Researcher: A tyrosine sits between the two active-site cysteines of rat glutaredoxin-1, our target, and an 84-residue minibinder is modelled against it.

The target sequence: AQEFVNCKIQSGKVVVFIKPTCPYCRKTQEILSQLPFKRGLLEFVDITATNNTNAIQDYLQQLTGARTVPRVFIGKDCIGGCSDLLSMQQNGELTARLKQIGALQL

The starting binder: SRRRILNALRRLIRRYGAGELSFLVDRVRGYLNGPLTRDELRELERYRYFVFDRLFLEGYPEDFVNDVHDIFDDVIEIHRRAMA

Predicted structure:
Amino acid sequence: AQEFVNCKIQSGKVVVFIKPTCPYCRKTQEILSQLPFKRGLLEFVDITATNNTNAIQDYLQQLTGARTVPRVFIGKDCIGGCSDLLSMQQNGELTARLKQIGALQL
Amino acid sequence: SRRRILNALRRLIRRYGAGELSFLVDRVRGYLNGPLTRDELRELERYRYFVFDRLFLEGYPEDFVNDVHDIFDDVIEIHRRAMA
């Protein structure tokens, strides 16, 4: 589980760990998918695609302090869940942060 | 364990003052009372979608919705393992 999560998180990339059945995961996908990410710099990782879901969530708890998904990483920083992402979008911080790491098309 | 799942759900409902959702405790208890048929498991999986879309639309806090979702995942996993 640790290797699975750690190999996904990368500087300059947004990675969101999700479960497809969770409505807040779907909302997070809506928010991020409307932004003009450079190819390959936005990834949604379905943690239910393997038999390791609980172990992945336990590691997310250890790494970030929260085991629930969505779990949103901008580069190597966990910014939280859907509500945290929405707050950053509404105050303009999300776009500024994504431009800072070079994740958006100009 | 099954009793741990029910106690976790009760604690979540109490913690968030969501007493109107106490019927979920009875539903989960029913699902944990014994094995489900394959059709009953499919109905549980559909019920999960219905419940969580409703909780989302009703504006329940994100942490509550996500924690309850994880409890339903545990219930579903118990039955999937029993059928394997």

Modeller: That tyrosine is the target's Y24. The binder's third helix lies over target residues T21 to K27, while its fourth also reaches K19, T68 and C82. Every structure and outcome here is computed, and none is measured.

Researcher: Which direction does affinity move with the binder substitution E62→Y?

Modeller: Sharply downward, in the prediction. E62, on helix 4, rests against the target's Y24 and C82 and hydrogen-bonds to S83 and the backbone of C82 and S83. With tyrosine, the binder has no reliable placement. A carboxylate suits backbone NH groups, and a bulky neutral ring probably cannot replace it.

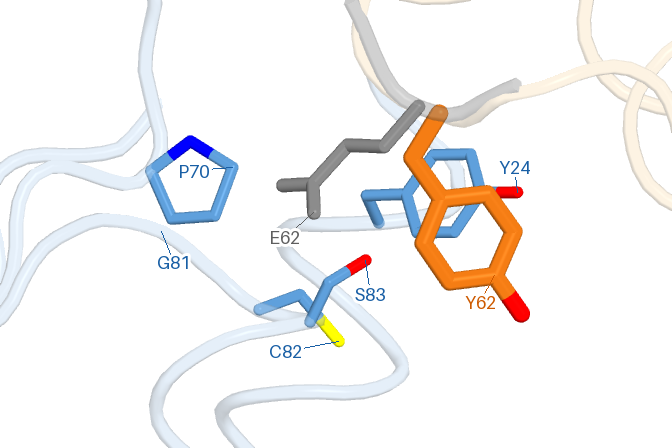
E62→Y is laid onto the earlier pose, with the old side chain gray, the new one orange, and target residues including Y24, C82 and S83 blue. Only one of the repeated predictions is pictured each time, with dashes for its possible hydrogen bonds; some don't hold up in repeat predictions, and the text doesn't count them.

Researcher: Is it true that Y60→I would leave binding unaffected?

Modeller: No, predicted binding drops steeply. Y60, in a binder loop, hydrogen-bonds through its backbone to the target's Y24, and this candidate cannot be positioned with confidence. Isoleucine has the same backbone, so that contact does not explain the loss.

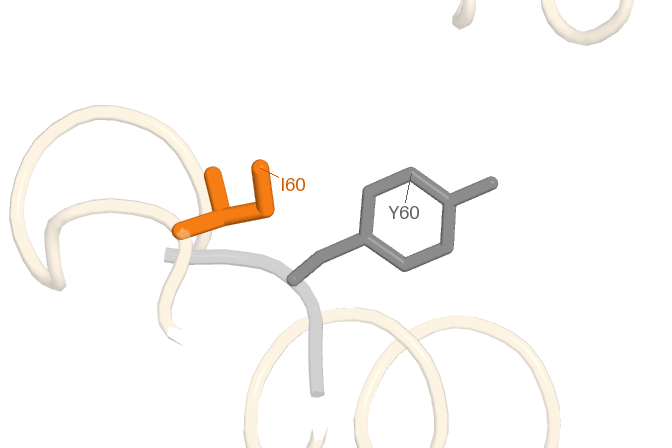
Y60→I is shown with no target residue near enough to draw.

Researcher: Tell me whether D70→A gains or loses affinity.

Modeller: It loses much of its predicted affinity. D70, on helix 4, forms a salt bridge with the target's K19 and a hydrogen bond with its Q57. Alanine can make neither, which may be why no convincing complex emerges.

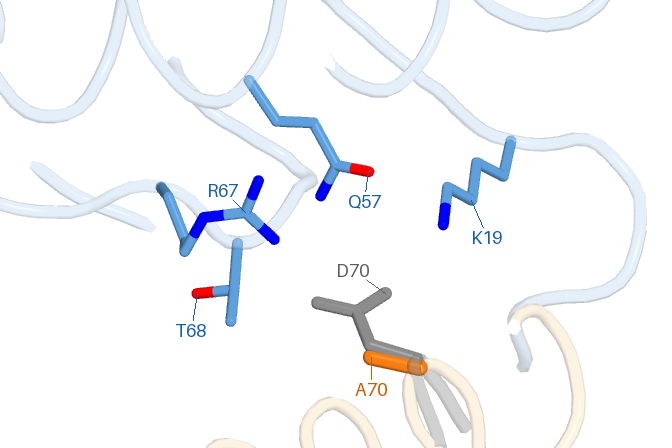
D70→A is overlaid on the earlier pose beside target K19, Q57, R67 and T68.

Researcher: What happens to binding with Y49→T + D67→Q?

Modeller: It likely goes up, making this the best design so far. On helix 3, Y49 leans on the target's T21, whereas threonine makes no lasting contact. Position 67, on helix 4, only grazes the target's T68 before and after. The contacts do not explain the gain, and both substitutions carry forward without separate credit.

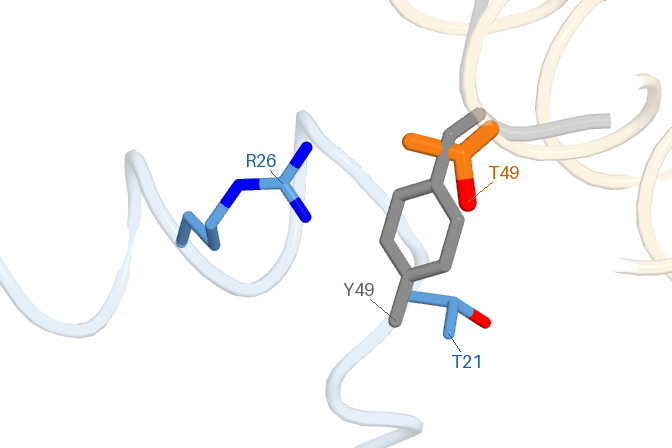
Y49→T appears with target T21 and R26.

Researcher: Imagine a candidate differing from that design only by D70→Y. How would its affinity compare?

Modeller: It is predicted to be far lower. Here D70 pairs with the target's R67 as well as K19, and still bonds to Q57. Tyrosine leaves the binding mode unresolved. Since small and large neutral replacements both fare badly, the missing charge is a plausible cause.

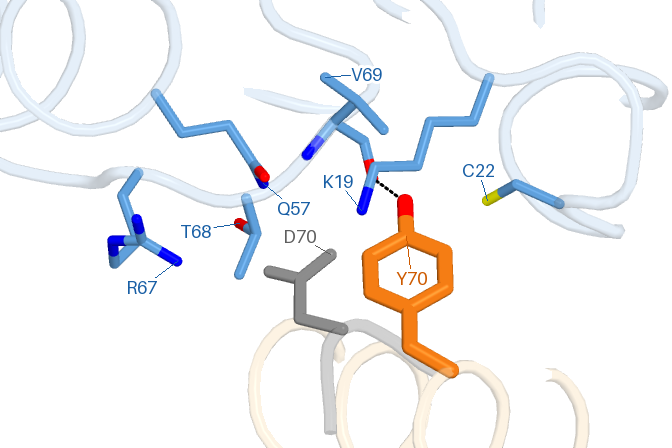
D70→Y is drawn among target residues including K19, Q57 and R67.

Researcher: Is F56→W expected to keep, gain or lose binding?

Modeller: It is likely to lose a great deal. F56, on helix 3, nestles against the target's P23, Y24 and K27, while tryptophan yields no dependable arrangement. Its larger double ring may not fit that patch.

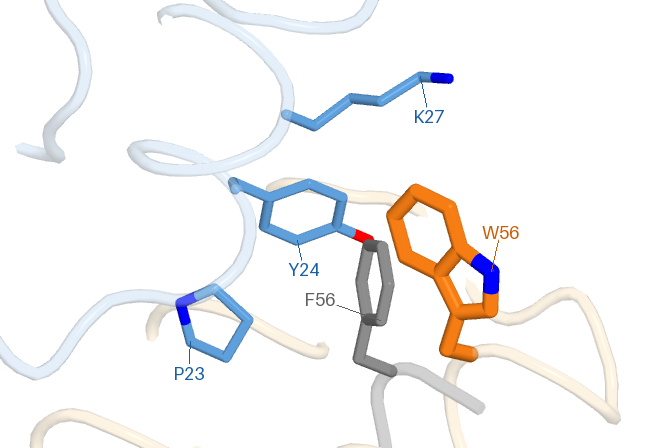
F56→W faces target P23, Y24 and K27.

Researcher: Which way does affinity move with F56→P + Y60→I?

Modeller: Upward, by prediction, and both join the best design so far. Proline keeps contact with the target's P23 and Y24 but not K27. I60 merely brushes Y24, without the backbone hydrogen bond, and binder D70 loses its bridge to target R67. These losses do not account for a gain. Y60→I alone fares badly in the starting binder, so its effect seems to depend on the surrounding sequence.

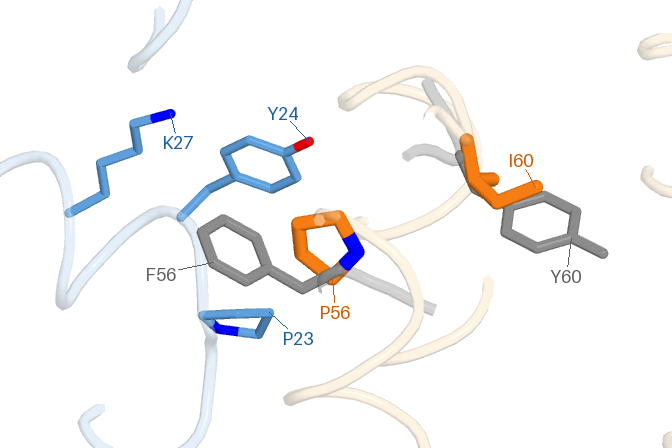
F56→P + Y60→I are shown with target P23, Y24 and K27.

Researcher: Would D53→N + D70→H leave binding unaffected?

Modeller: No, computed binding falls heavily, with no trustworthy pose. D53, on helix 3, forms a salt bridge with the target's R26, and D70 engages its K19 and Q57. Removing two acids opposite basic residues probably hurts, though the share due to D53→N is unknown.

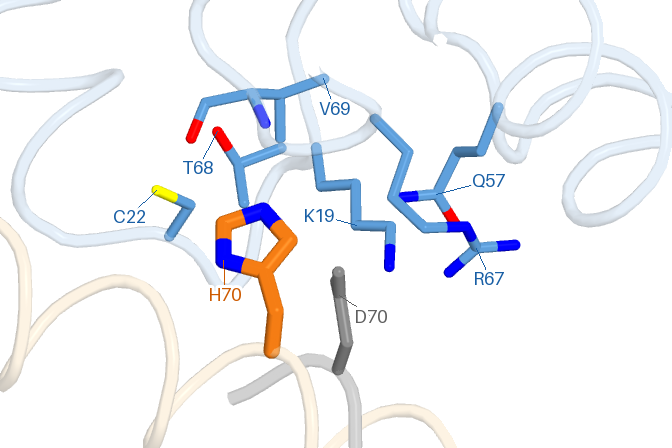
D70→H is pictured near target K19, Q57 and R67.

Researcher: Does R48→Q + E62→Q gain or lose affinity?

Modeller: It loses predicted affinity by a wide margin, and its placement becomes uncertain. R48, on helix 3, ordinarily touches the target's T21, while E62 bonds to its C82 and S83. Glutamine has glutamate's shape without its charge, hinting that charge matters at 62, but R48→Q could also contribute.

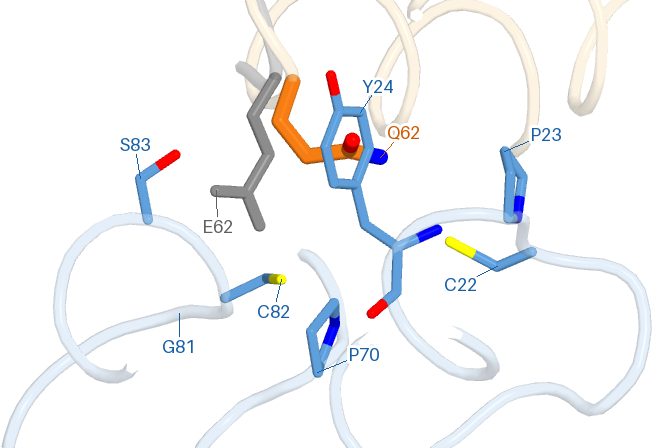
E62→Q is superimposed on the earlier pose near target Y24, C82 and S83.

Researcher: What happens to binding with P56→M + N66→S?

Modeller: It likely goes down. Methionine meets the target's P23 and Y24 as proline does. On helix 4, serine retains asparagine's contact with target T68 and its hydrogen bond to the V69 backbone. Binder I60 even gains a backbone bond to target Y24, so the contacts leave the decline unexplained.

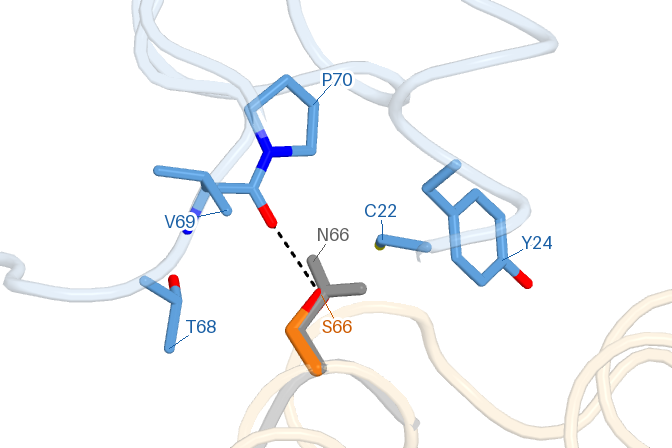
N66→S is shown by target residues including T68, V69 and P70.

Researcher: Suppose the best design so far changes only by E62→V. How would affinity compare?

Modeller: Expect it to be far lower, with no settled binding mode. Valine's short, nonpolar side chain cannot reproduce glutamate's hydrogen bonds to the target's C82 and S83. Every replacement at 62 so far is consistent with a need for the carboxylate.

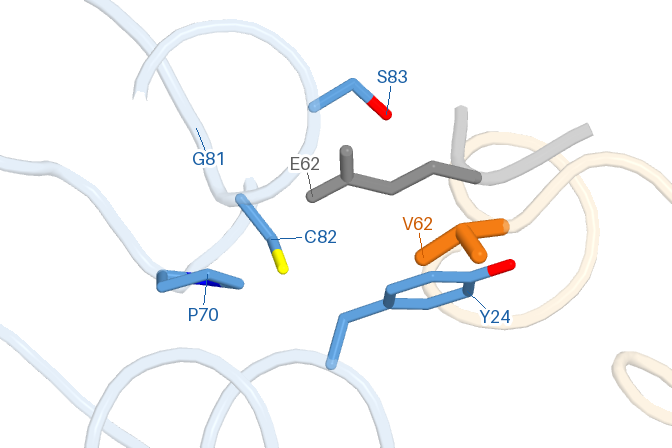
E62→V is placed on the earlier pose beside target Y24, C82 and S83.

Researcher: Should F52→I + Q67→Y keep, gain or lose binding?

Modeller: A large loss is likely. Position 52, on helix 3, still contacts the target's P23, and 67 still skims its T68. Elsewhere, binder P56 loses target P23, and binder H69 loses a hydrogen bond to the target's T21 backbone. That suggests a shift in seating, attributable to neither substitution alone.

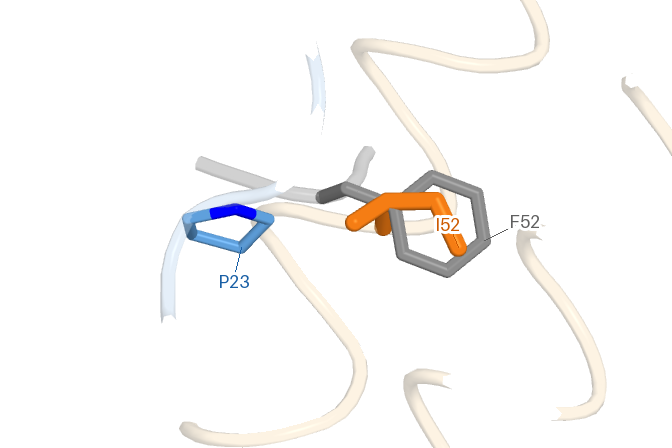
F52→I is drawn against target P23.

Researcher: In which direction does F52→A move affinity?

Modeller: Upward, as modelled, and A52 enters the best design so far. Alanine still touches the target's P23, although binder P56 no longer does. The aromatic ring appears dispensable, and a methyl group may let the helix settle more comfortably against the target's rigid proline.

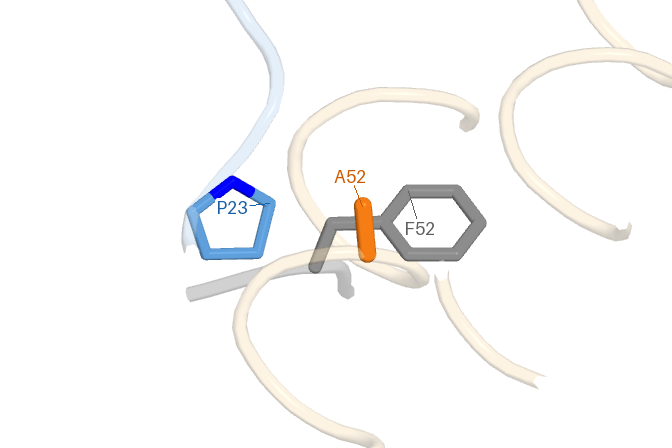
F52→A appears beside target P23.

Researcher: Is it true that Q67→F would make no difference to binding?

Modeller: No, predicted binding drops. Phenylalanine presses against the target's T68, which glutamine hardly reaches. That added contact does not explain the drop, but it cautions against equating more packing with a better design.

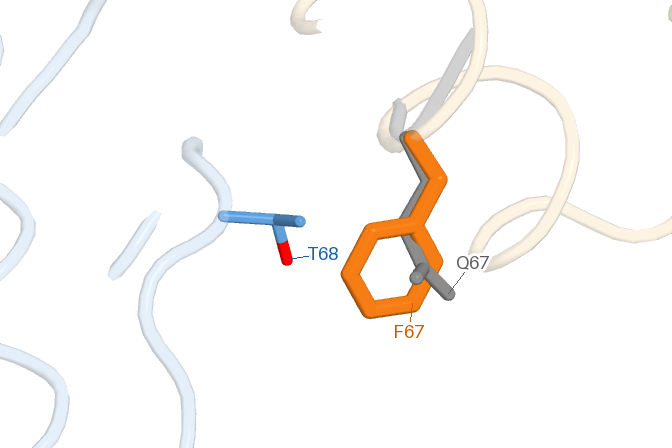
Q67→F is shown next to target T68.

Researcher: Tell me whether R48→L + D74→P gains or loses affinity.

Modeller: It suffers a large predicted loss. Beforehand, R48 lies against the target's T21 and D74 just reaches its N54; afterwards, no pose is credible. Proline lacks the backbone NH that a helix uses and may distort helix 4, though the loss of R48 could matter too.

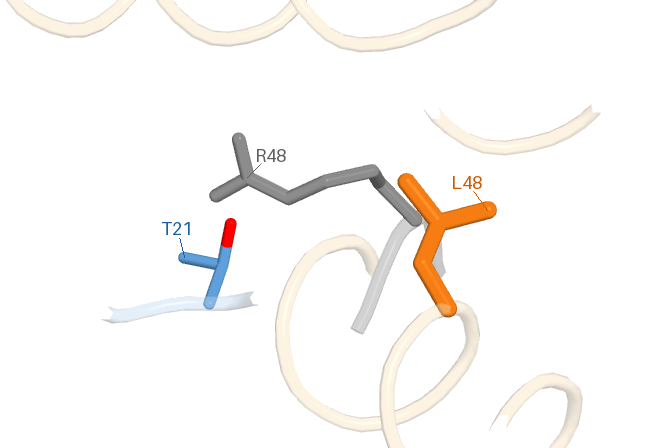
R48→L is pictured with target T21.

Researcher: Imagine the best design so far with only P56→F. How would its affinity compare?

Modeller: It is predicted to be higher, and the substitution is kept. Proline here touches only the target's Y24, whereas phenylalanine spans P23, Y24 and K27. Binder I60 also gains the backbone hydrogen bond to Y24. A single ring plausibly fills this patch, and removing proline may steady helix 3.

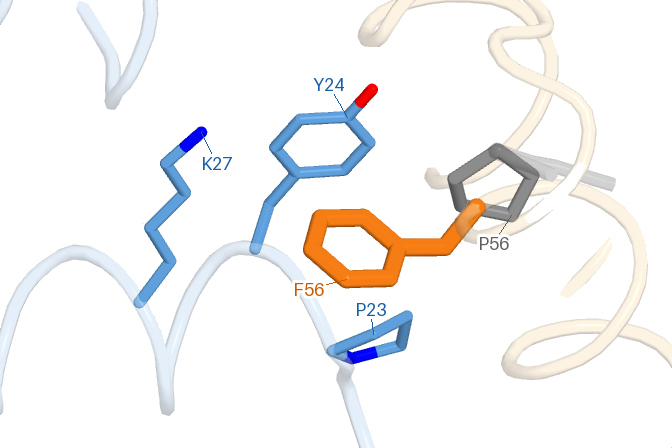
P56→F is drawn with target P23, Y24 and K27.

Researcher: Which candidate ranks highest overall?

Modeller: That one, which is predicted to be far better than the start. It carries Y49→T + F52→A + Y60→I + D67→Q.

Its sequence: SRRRILNALRRLIRRYGAGELSFLVDRVRGYLNGPLTRDELRELERYRTFVADRLFLEGIPEDFVNQVHDIFDDVIEIHRRAMA

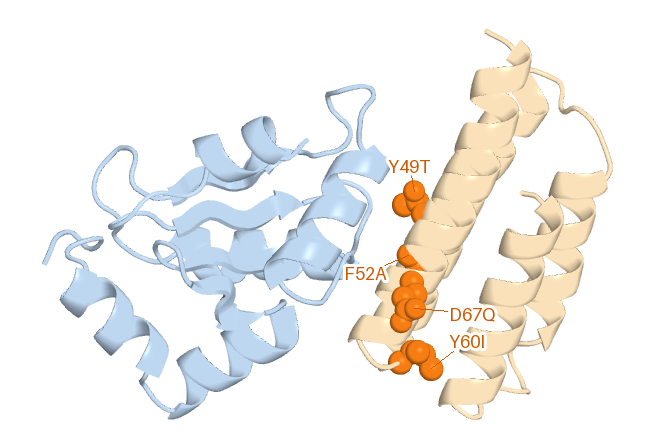
The whole final complex shows the target in pale blue and the binder in pale orange, with side chains that differ from the start as orange spheres.

Researcher: What does this target want from a binder?

Modeller: The predictions favor acidic anchors around a compact nonpolar patch. The clearest preferences are glutamate at 62, bonding to the target's C82 and S83, and aspartate at 70, facing its K19 and Q57. Binder D53 and D73 add salt bridges to target R26 and K19 respectively, though neither is varied alone.

For packing, they favor phenylalanine at 56 across the target's P23, Y24 and K27, with a small alanine at 52 against P23. Binder residue 60 offers its backbone to target Y24, and whether isoleucine suits it depends on context. The modelled interface also keeps binder V65 on target Y24, binder N66 at target T68 and V69, and binder R48 and H69 at target T21, with their individual worth unresolved.

The predictions argue against neutral replacements at 62 or 70, tryptophan at 56 and phenylalanine at 67. They favor keeping the charged partners and matching each side chain's size to its place.